The target is a bacterial [ribosomal protein bS18]-alanine N-acetyltransferase, and the sequence used may represent one domain of it. The binding site is a largely helical surface rich in tryptophan.

Target sequence: MRWWDIPAVHAIETSIFMTDPWSVEQFWSELSQPTRKYFVAAVGETIVGYAGSFVLSPEADVQTIGVAEDHQGQGIGALLLTTLIEQAIQAQAAQLILEVRSDNAAAIAMYQRFGFERISSRPNYYTPDVDALIMRLRPLVVVVGHD

Starting sequence of the 88-residue minibinder: KKKQMSKKDKKKNKKILEELKKILYELVEEAREKIEEAEEEGESEEELEEIADDLYDEIFKVLVQEFNQYGTPSEVMYEIMDLMEELR

Predicted structure:
């Protein structure tokens, strides 16, 4: 991801994160920092997804993963997550941690297929009755075989 | 809906914008000189494109630091970033 990709990325962000989308300024801040690595997924010249990580060895976090609504369910999210895992391994991280809404069953199922395990939660973090689930991949390995 | 800014705020924003434009033009000129040197050394079109992209990424990082130093309003930040895209 380059800073000139941000307008297209932000258009996806605002379409899929209805309650708390990142601003353009937040994407600027992320891309300006050496601890962040951001990627786009494209079909031809059209950006259809994005993902970013924080890595400061031995720590790594998923900052965001987003896929355009009309391109969901095609394995793009899994491809982006694989890219973040590979980047974290290359940067010598020991684990990868993320936060996910407790009501996002599809994302939780994908993370579990990659070997992420729930390690804690923050009650009512997003809204009443919607918690933040903290999930961790350790040891940090690339998933072999997708079903 | 936006309120019209005060005359003092408009004058401050215009001064910040002019100072940031000066910084941007200097950085772009330096980047274009480095691209010209690489071209004269016989770098391929693909290599020149990658060199240029990396130079404009470095300009971006400097500008974000300058935005923070000036306490730059978002509307000024957007104007500078639009100008950088135009010059790229």

The site comprises the target's Trp3, Trp4, Val24, Glu25, Trp28, Ser29, Leu31 and Ser32 in helices, and Arg2 and Pro34 in loops. The binder faces it with its second and third helices. All structures and outcomes described here are computed rather than measured. Each mutant is made from, and compared with, the running best, which is initially the starting design.

## Mutant 1: K61Y

K61Y is predicted to destabilize the complex. Lys61, in the binder's second helix, only grazes the target's Leu31 and Ser32, and the tyrosine does no more than brush Leu31. Binder Asp57 gains a contact with Trp4, but binder Tyr78 loses target Trp28 and binder Met81 loses target Trp3. The ring seems to add little while unsettling packing elsewhere, so Lys61 stays.

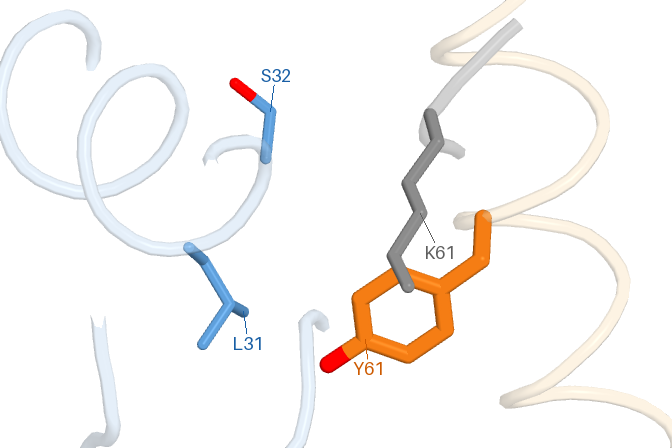
K61Y beside target Leu31 and Ser32, with the old side chain in gray, the new one in orange and the target's residues in blue. These views use one predicted model apiece and draw its polar contacts as dashes; a bond that most other predictions lack is treated as absent in the text.

## Mutant 2: D57N

With D57N, predicted affinity is much lower. Asp57, in the second helix, forms a salt bridge with the target's Arg2, whereas the mutant cannot be placed reliably on the target. Asparagine is about the size of aspartate but neutral, which suggests that the negative charge is what matters. The mutation is dropped.

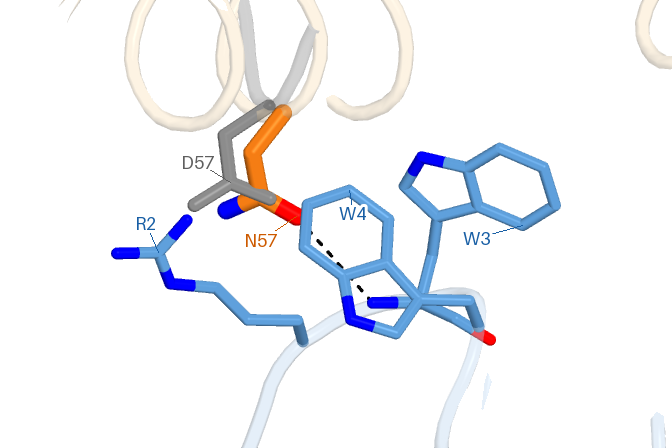
D57N with target Arg2, Trp3 and Trp4.

## Mutant 3: Y78K

Y78K lowers predicted affinity. Tyr78, in the third helix, lies against the target's Val24, Glu25 and Trp28 and hydrogen-bonds to Glu25. Lysine forms a salt bridge with Glu25 but gives up that packing. An ion pair, which must compete with water, apparently does not make up for a ring resting on the nonpolar surface of Val24 and Trp28. Tyr78 is retained.

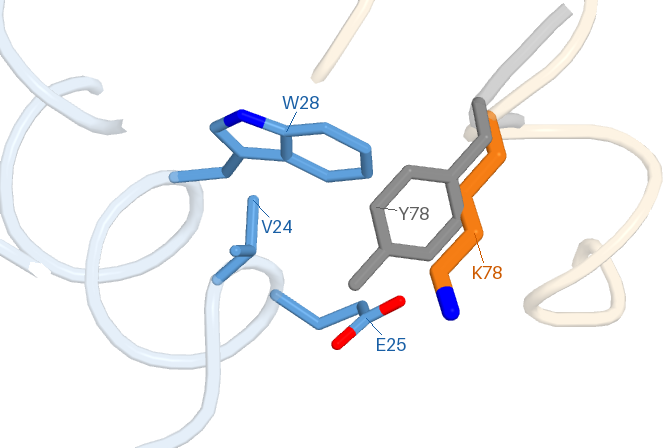
Y78K with target Val24, Glu25 and Trp28.

## Mutant 4: D57G

D57G is predicted to destabilize the complex severely. Glycine removes the side chain that pairs with the target's Arg2, and no dependable binding geometry emerges. Glycine also tends to weaken helices, but loss of the charge is the explanation it shares with asparagine. The running best is unchanged.

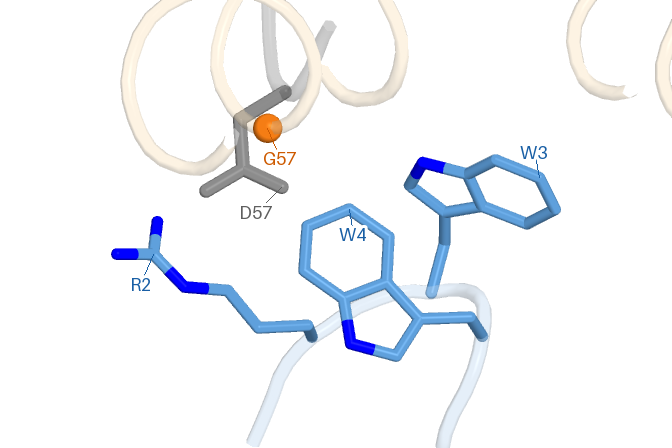
D57G with target Arg2, Trp3 and Trp4.

## Mutant 5: N68L

Predicted affinity is higher with N68L. Neither asparagine nor leucine at this position in the second helix makes a persistent contact with the target, and the only other difference is that binder Tyr78 loses its hydrogen bond to target Glu25. The contacts therefore do not explain the gain, although leucine's greater preference for helices may contribute. This mutant becomes the running best.

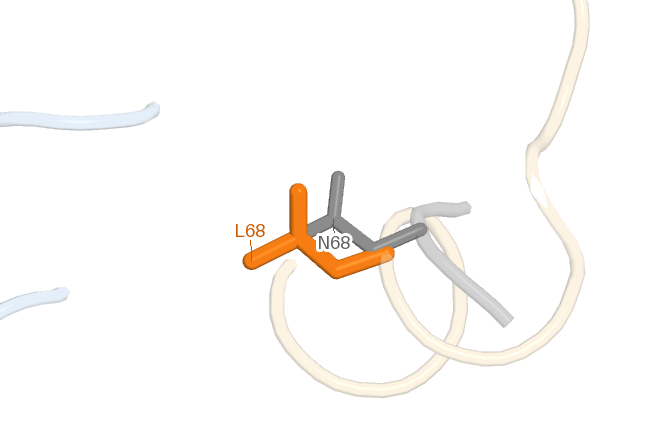
N68L, with no target residue close enough to be drawn.

## Mutant 6: F60Y

F60Y sharply lowers predicted affinity. Phe60, in the second helix, sits at the heart of the interface among the target's Trp3, Trp28, Leu31 and Ser32. With tyrosine there, the binder's placement becomes uncertain. The added hydroxyl needs both room and a hydrogen-bonding partner, and this mostly nonpolar pocket may offer neither. Phe60 is kept.

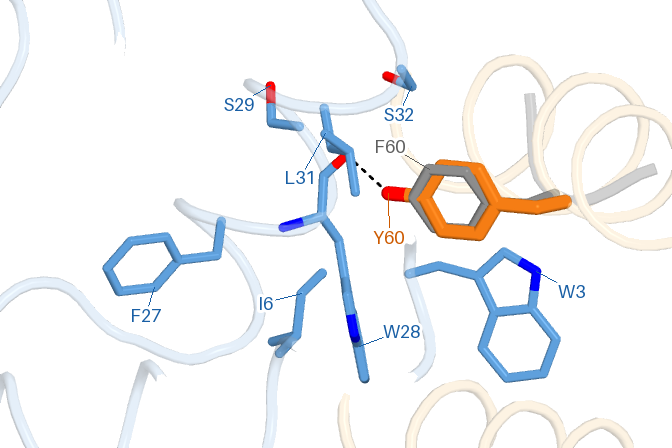
F60Y amid target residues including Trp3, Trp28, Leu31 and Ser32.

## Mutant 7: Q65N

Q65N leaves predicted affinity essentially unchanged. Gln65, in the second helix, has no lasting contact with the target, while the shorter asparagine hydrogen-bonds to the backbone and side chain of target Ser32. Binder Val64 also picks up target Trp28. The new hydrogen bonds may simply replace ones made with water, bringing little net benefit. The mutation is not adopted.

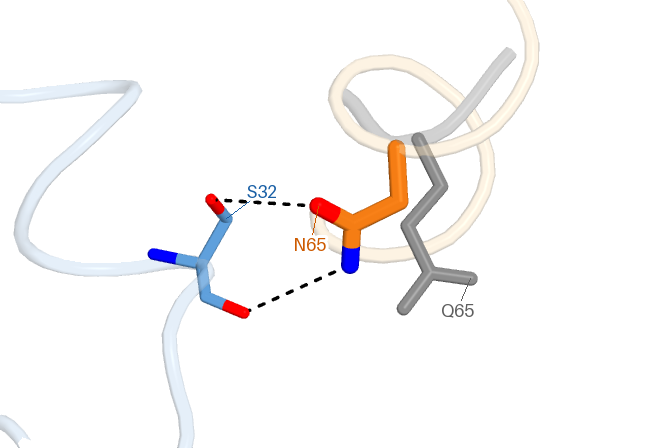
Q65N next to target Ser32.

## Mutant 8: Y78W/R88L

The double mutant Y78W/R88L is predicted to destabilize the complex greatly. Tryptophan at 78 still meets the target's Val24 and Trp28, and it trades packing against Glu25 for a hydrogen bond. Arg88, at the binder's C-terminus, lies along target Trp3 and Trp4, but leucine hardly reaches Trp3.

Binder Tyr56 also loses its backbone hydrogen bond with Trp3, and binder Met81 its contact with that residue. New contacts from binder Val64 to Trp28 and from binder Gln65 to Ser32 do not compensate. Weaker coverage of Trp3 is a plausible cause, though the mutations' effects cannot be separated. Neither is carried forward.

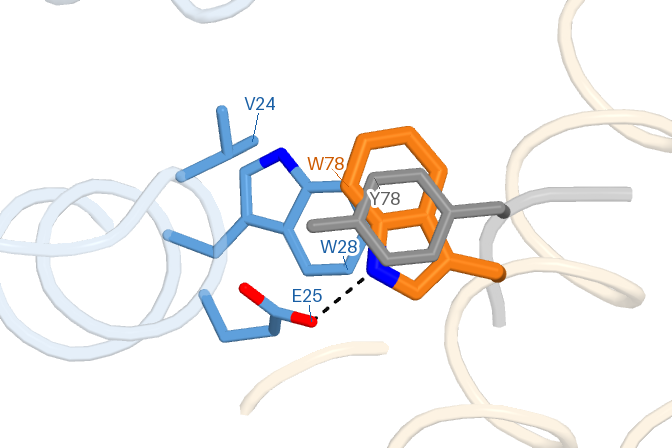
Y78W with target Val24, Glu25 and Trp28.

## Mutant 9: M77L

For M77L, predicted affinity is lower. Methionine and leucine at this third-helix position both rest against the target's Trp28, so the contacts give no clear reason. The flexible, unbranched methionine may follow the surface of the indole ring more closely. Met77 remains.

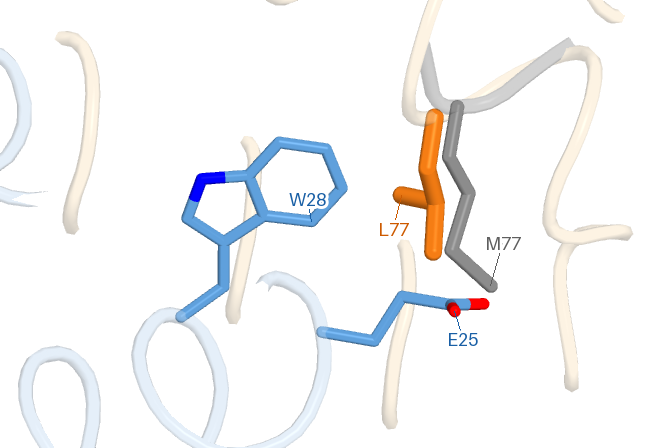
M77L with target Glu25 and Trp28.

## Mutant 10: F60Y/R88F

Predicted affinity falls steeply with F60Y/R88F. The parent's Phe60 fills the pocket by target Trp3 and Trp28 and its Arg88 covers Trp3 and Trp4, but the mutant has no well-defined position on the target. F60Y alone does the same, so little can be learned about phenylalanine at 88 except that it offers no rescue. Both mutations are discarded.

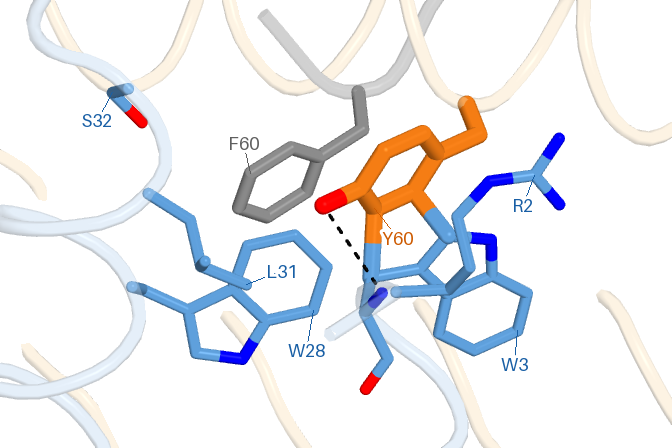
F60Y with target Arg2, Trp3, Trp28, Leu31 and Ser32.

## Mutant 11: D53E/F60Y

D53E/F60Y is predicted to be strongly destabilizing. Asp53, in the second helix, lies against the target's Trp4, and glutamate keeps its charge on a longer side chain. The binding geometry is again unreliable, as in the other mutants with Tyr60. That mutation suffices to explain the result, leaving the effect of D53E unknown. Neither is kept.

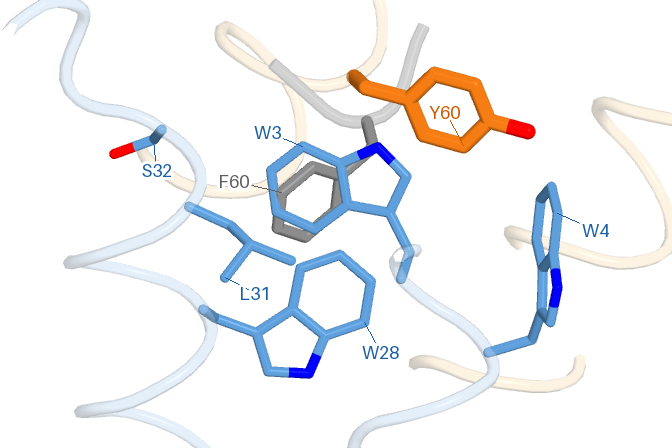
F60Y with target Trp3, Trp4, Trp28, Leu31 and Ser32.

## Mutant 12: R88Y

R88Y is predicted to destabilize the complex. Where arginine contacts the target's Trp3 and Trp4, tyrosine only skims Trp4. Added contacts from binder Val64 to target Trp28 and binder Ser74 to target Glu25 do not offset this. Arginine's long chain and flat, charged tip suit indole rings, and probably cover them in a way that neither tyrosine nor leucine can from this position. Arg88 stays.

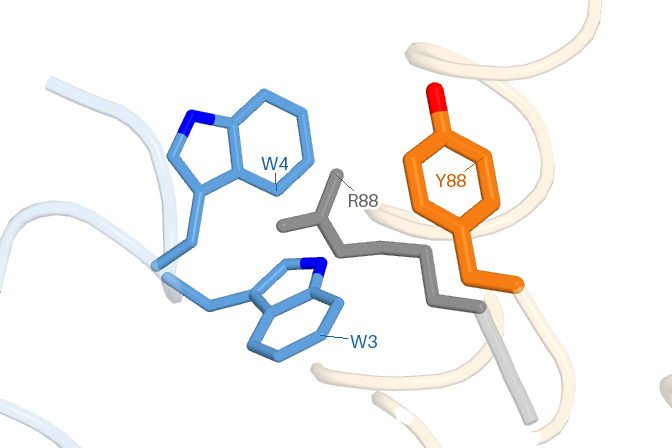
R88Y with target Trp3 and Trp4.

## Mutant 13: S74N

S74N gives a lower predicted affinity. Ser74, in the third helix, hydrogen-bonds to the target's Glu25. Asparagine keeps this bond and adds packing against Glu25, and binder Tyr78 regains its own hydrogen bond to that glutamate. These richer contacts do not account for the decline, though the larger side chain may fit less comfortably here. Serine is retained.

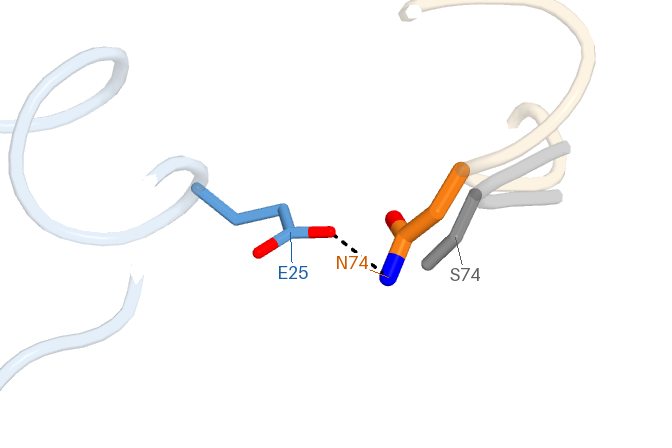
S74N next to target Glu25.

## Mutant 14: M84L

M84L is predicted to stabilize the complex. Residue 84, in the third helix, sits against the target's Trp3 before and after, and no contact changes elsewhere. The reason is thus not evident from the contacts. Leucine may fit this side of the ring better, or lose less flexibility on binding than methionine. The running best now carries N68L/M84L.

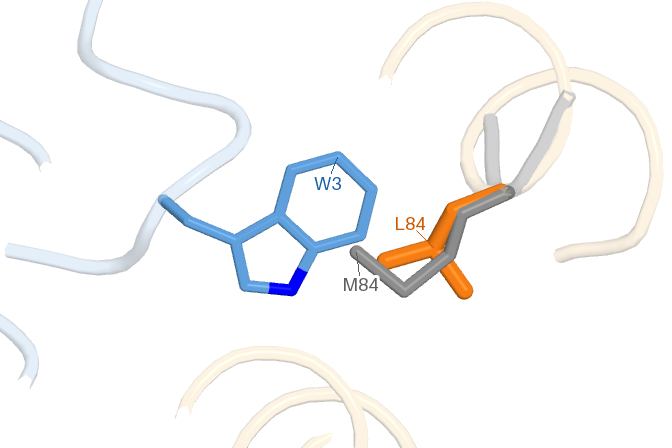
M84L next to target Trp3.

## Mutant 15: M81L

With M81L, predicted affinity drops substantially. Met81, in the third helix, spans the target's Trp3 and Trp28, whereas leucine reaches only Trp28. Binder Tyr56 loses its backbone hydrogen bond with Trp3, and binder Arg88 loses Trp3 as well. Meanwhile, binder Phe67 and Leu68 come against target Glu25 and Ser29, respectively. The shorter, branched side chain appears to loosen the Trp3 end of the interface, and it is not adopted.

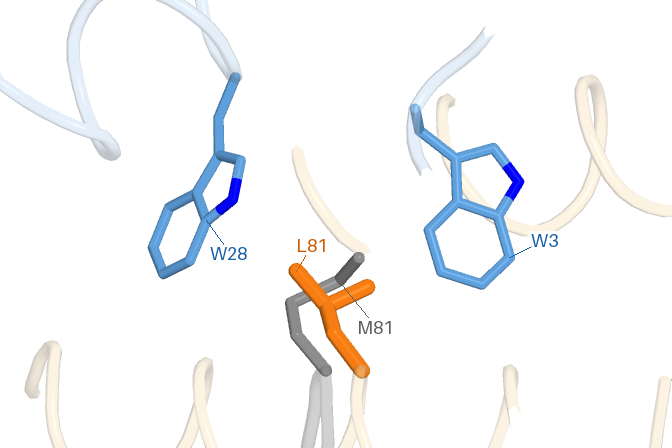
M81L with target Trp3 and Trp28.

## Mutant 16: F60L

F60L is predicted to destabilize the complex markedly. Leucine is nonpolar but lacks the broad ring that Phe60 presents to the target's Trp3, Trp28, Leu31 and Ser32, and no trustworthy placement is found. Together with the tyrosine mutants, this suggests a pocket closely matched to phenylalanine in both shape and polarity. Phe60 remains.

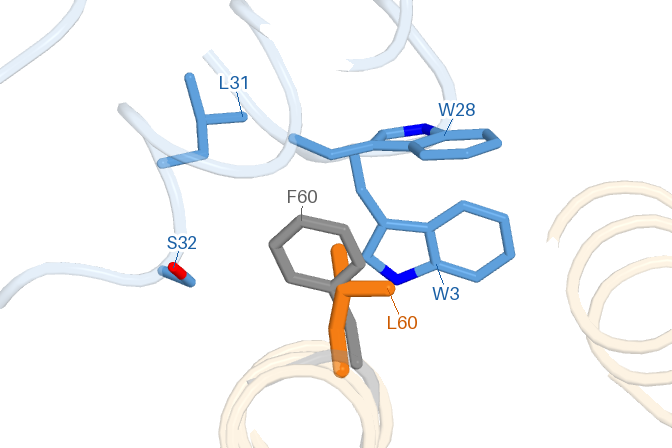
F60L laid onto the earlier design's pose, with target Trp3, Trp28, Leu31 and Ser32.

## Mutant 17: F67M/Y78H

F67M/Y78H raises predicted affinity. Residue 67, in the second helix, has no sustained target contact as either phenylalanine or methionine. Histidine at 78 preserves the packing against target Val24, Glu25 and Trp28, and adds a hydrogen bond to Glu25 that Tyr78 lacks in the parent. Along the second helix, binder Lys61 now contacts target Ser32, Gln65 hydrogen-bonds to the Ser32 backbone, and Leu68 meets target Ser29.

A compact polar ring seems suited to a patch that combines nonpolar surface with a carboxylate, and the second helix may settle closer to the target. Neither mutation is tested alone, however, so the gain belongs to the pair. Both join the running best.

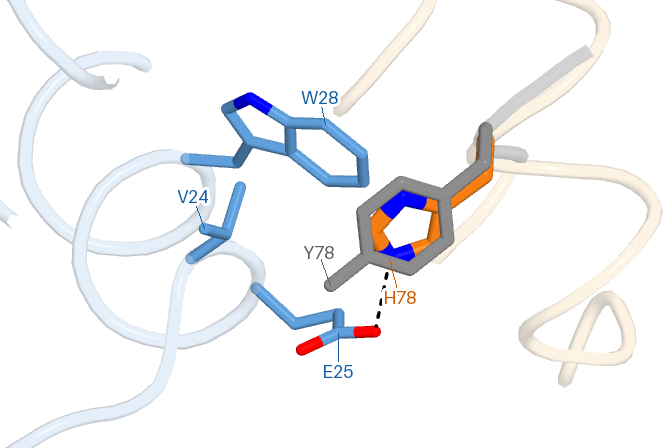
Y78H with target Val24, Glu25 and Trp28.

## Mutant 18: Q65N

In this background, Q65N has no appreciable effect on predicted affinity. Gln65 already hydrogen-bonds to the backbone of the target's Ser32, and asparagine does the same. As before, the two amides appear interchangeable here, and glutamine is kept.

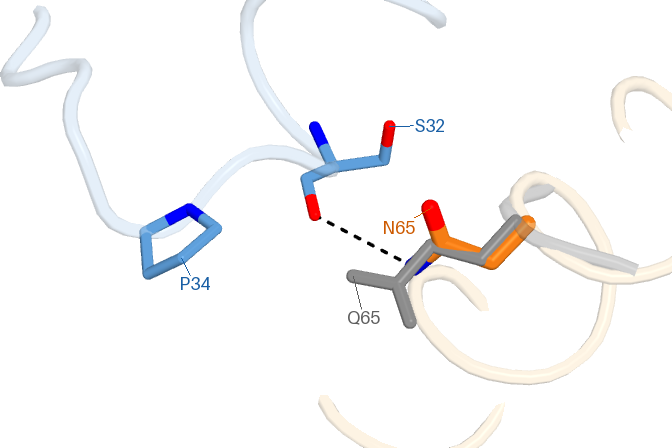
Q65N with target Ser32 and Pro34.

## Mutant 19: M81L

Introduced into the current running best, M81L lowers predicted affinity. Leucine again holds the target's Trp28 but loses Trp3. Binder His78 also loses target Val24, while binder Gln65 gains packing against target Ser32. The penalty is smaller than in the earlier background, but the recurring loss of Trp3 suggests that methionine's reach is needed to span the tryptophans. Met81 is retained.

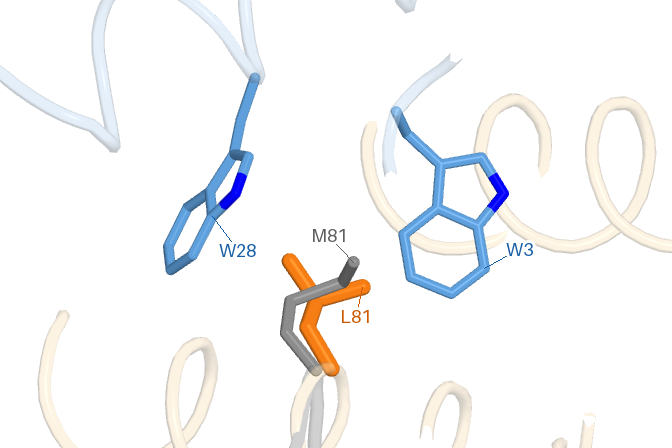
M81L with target Trp3 and Trp28.

## The final design

The best design overall is mutant 17, which carries F67M/N68L/Y78H/M84L. Its predicted affinity is much higher than that of the starting design, and its interface is modelled with confidence.

Final sequence: KKKQMSKKDKKKNKKILEELKKILYELVEEAREKIEEAEEEGESEEELEEIADDLYDEIFKVLVQEMLQYGTPSEVMHEIMDLLEELR

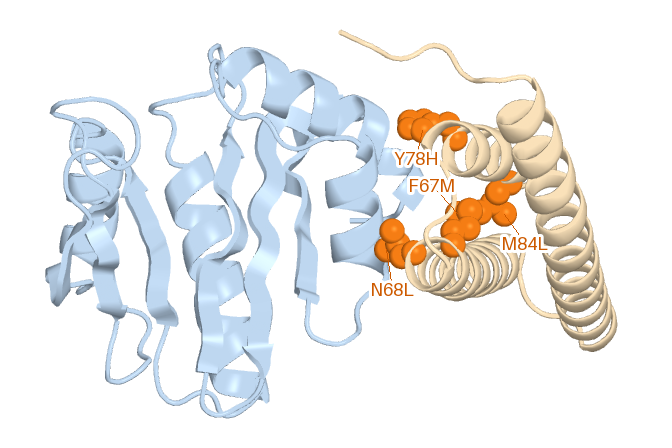
The whole final complex, with the target in pale blue, the binder in pale orange and the side chains that differ from the start as orange spheres.

## What the predictions favor

The predictions favor close-fitting cover for the target's tryptophans. The binder needs phenylalanine at 60, in the pocket formed by Trp3, Trp28, Leu31 and Ser32, and methionine at 81 to span Trp3 and Trp28. It does best with Met77 against Trp28, Leu84 against Trp3 and Arg88 across Trp3 and Trp4. Binder Tyr56 and Glu85 also engage Trp3, Asp53 meets Trp4, and Val64 meets Trp28 and Ser32, though none of these is varied alone.

The target's Arg2 calls for negative charge, supplied by binder Asp57 and joined in the final model by Glu50 and Asp54. Near target Glu25, the preference is for a small hydrogen-bonding serine at binder position 74 and a ring at 78 that also covers Val24 and Trp28, with histidine favored in combination with Met67. Beside target Ser29 and Ser32, leucine is preferred to asparagine at binder position 68, and either amide serves at 65.

The changes to avoid are removing the charge at binder position 57, putting tyrosine or leucine at 60, trading the ring at 78 for lysine, and placing tyrosine at 61 or 88. Methionine-to-leucine swaps depend on position, being favored at 84 and disfavored at 77 and 81. Extra hydrogen bonds or salt bridges do not by themselves raise predicted affinity, and contacts gained elsewhere do not make up for losing hold of the target's Trp3.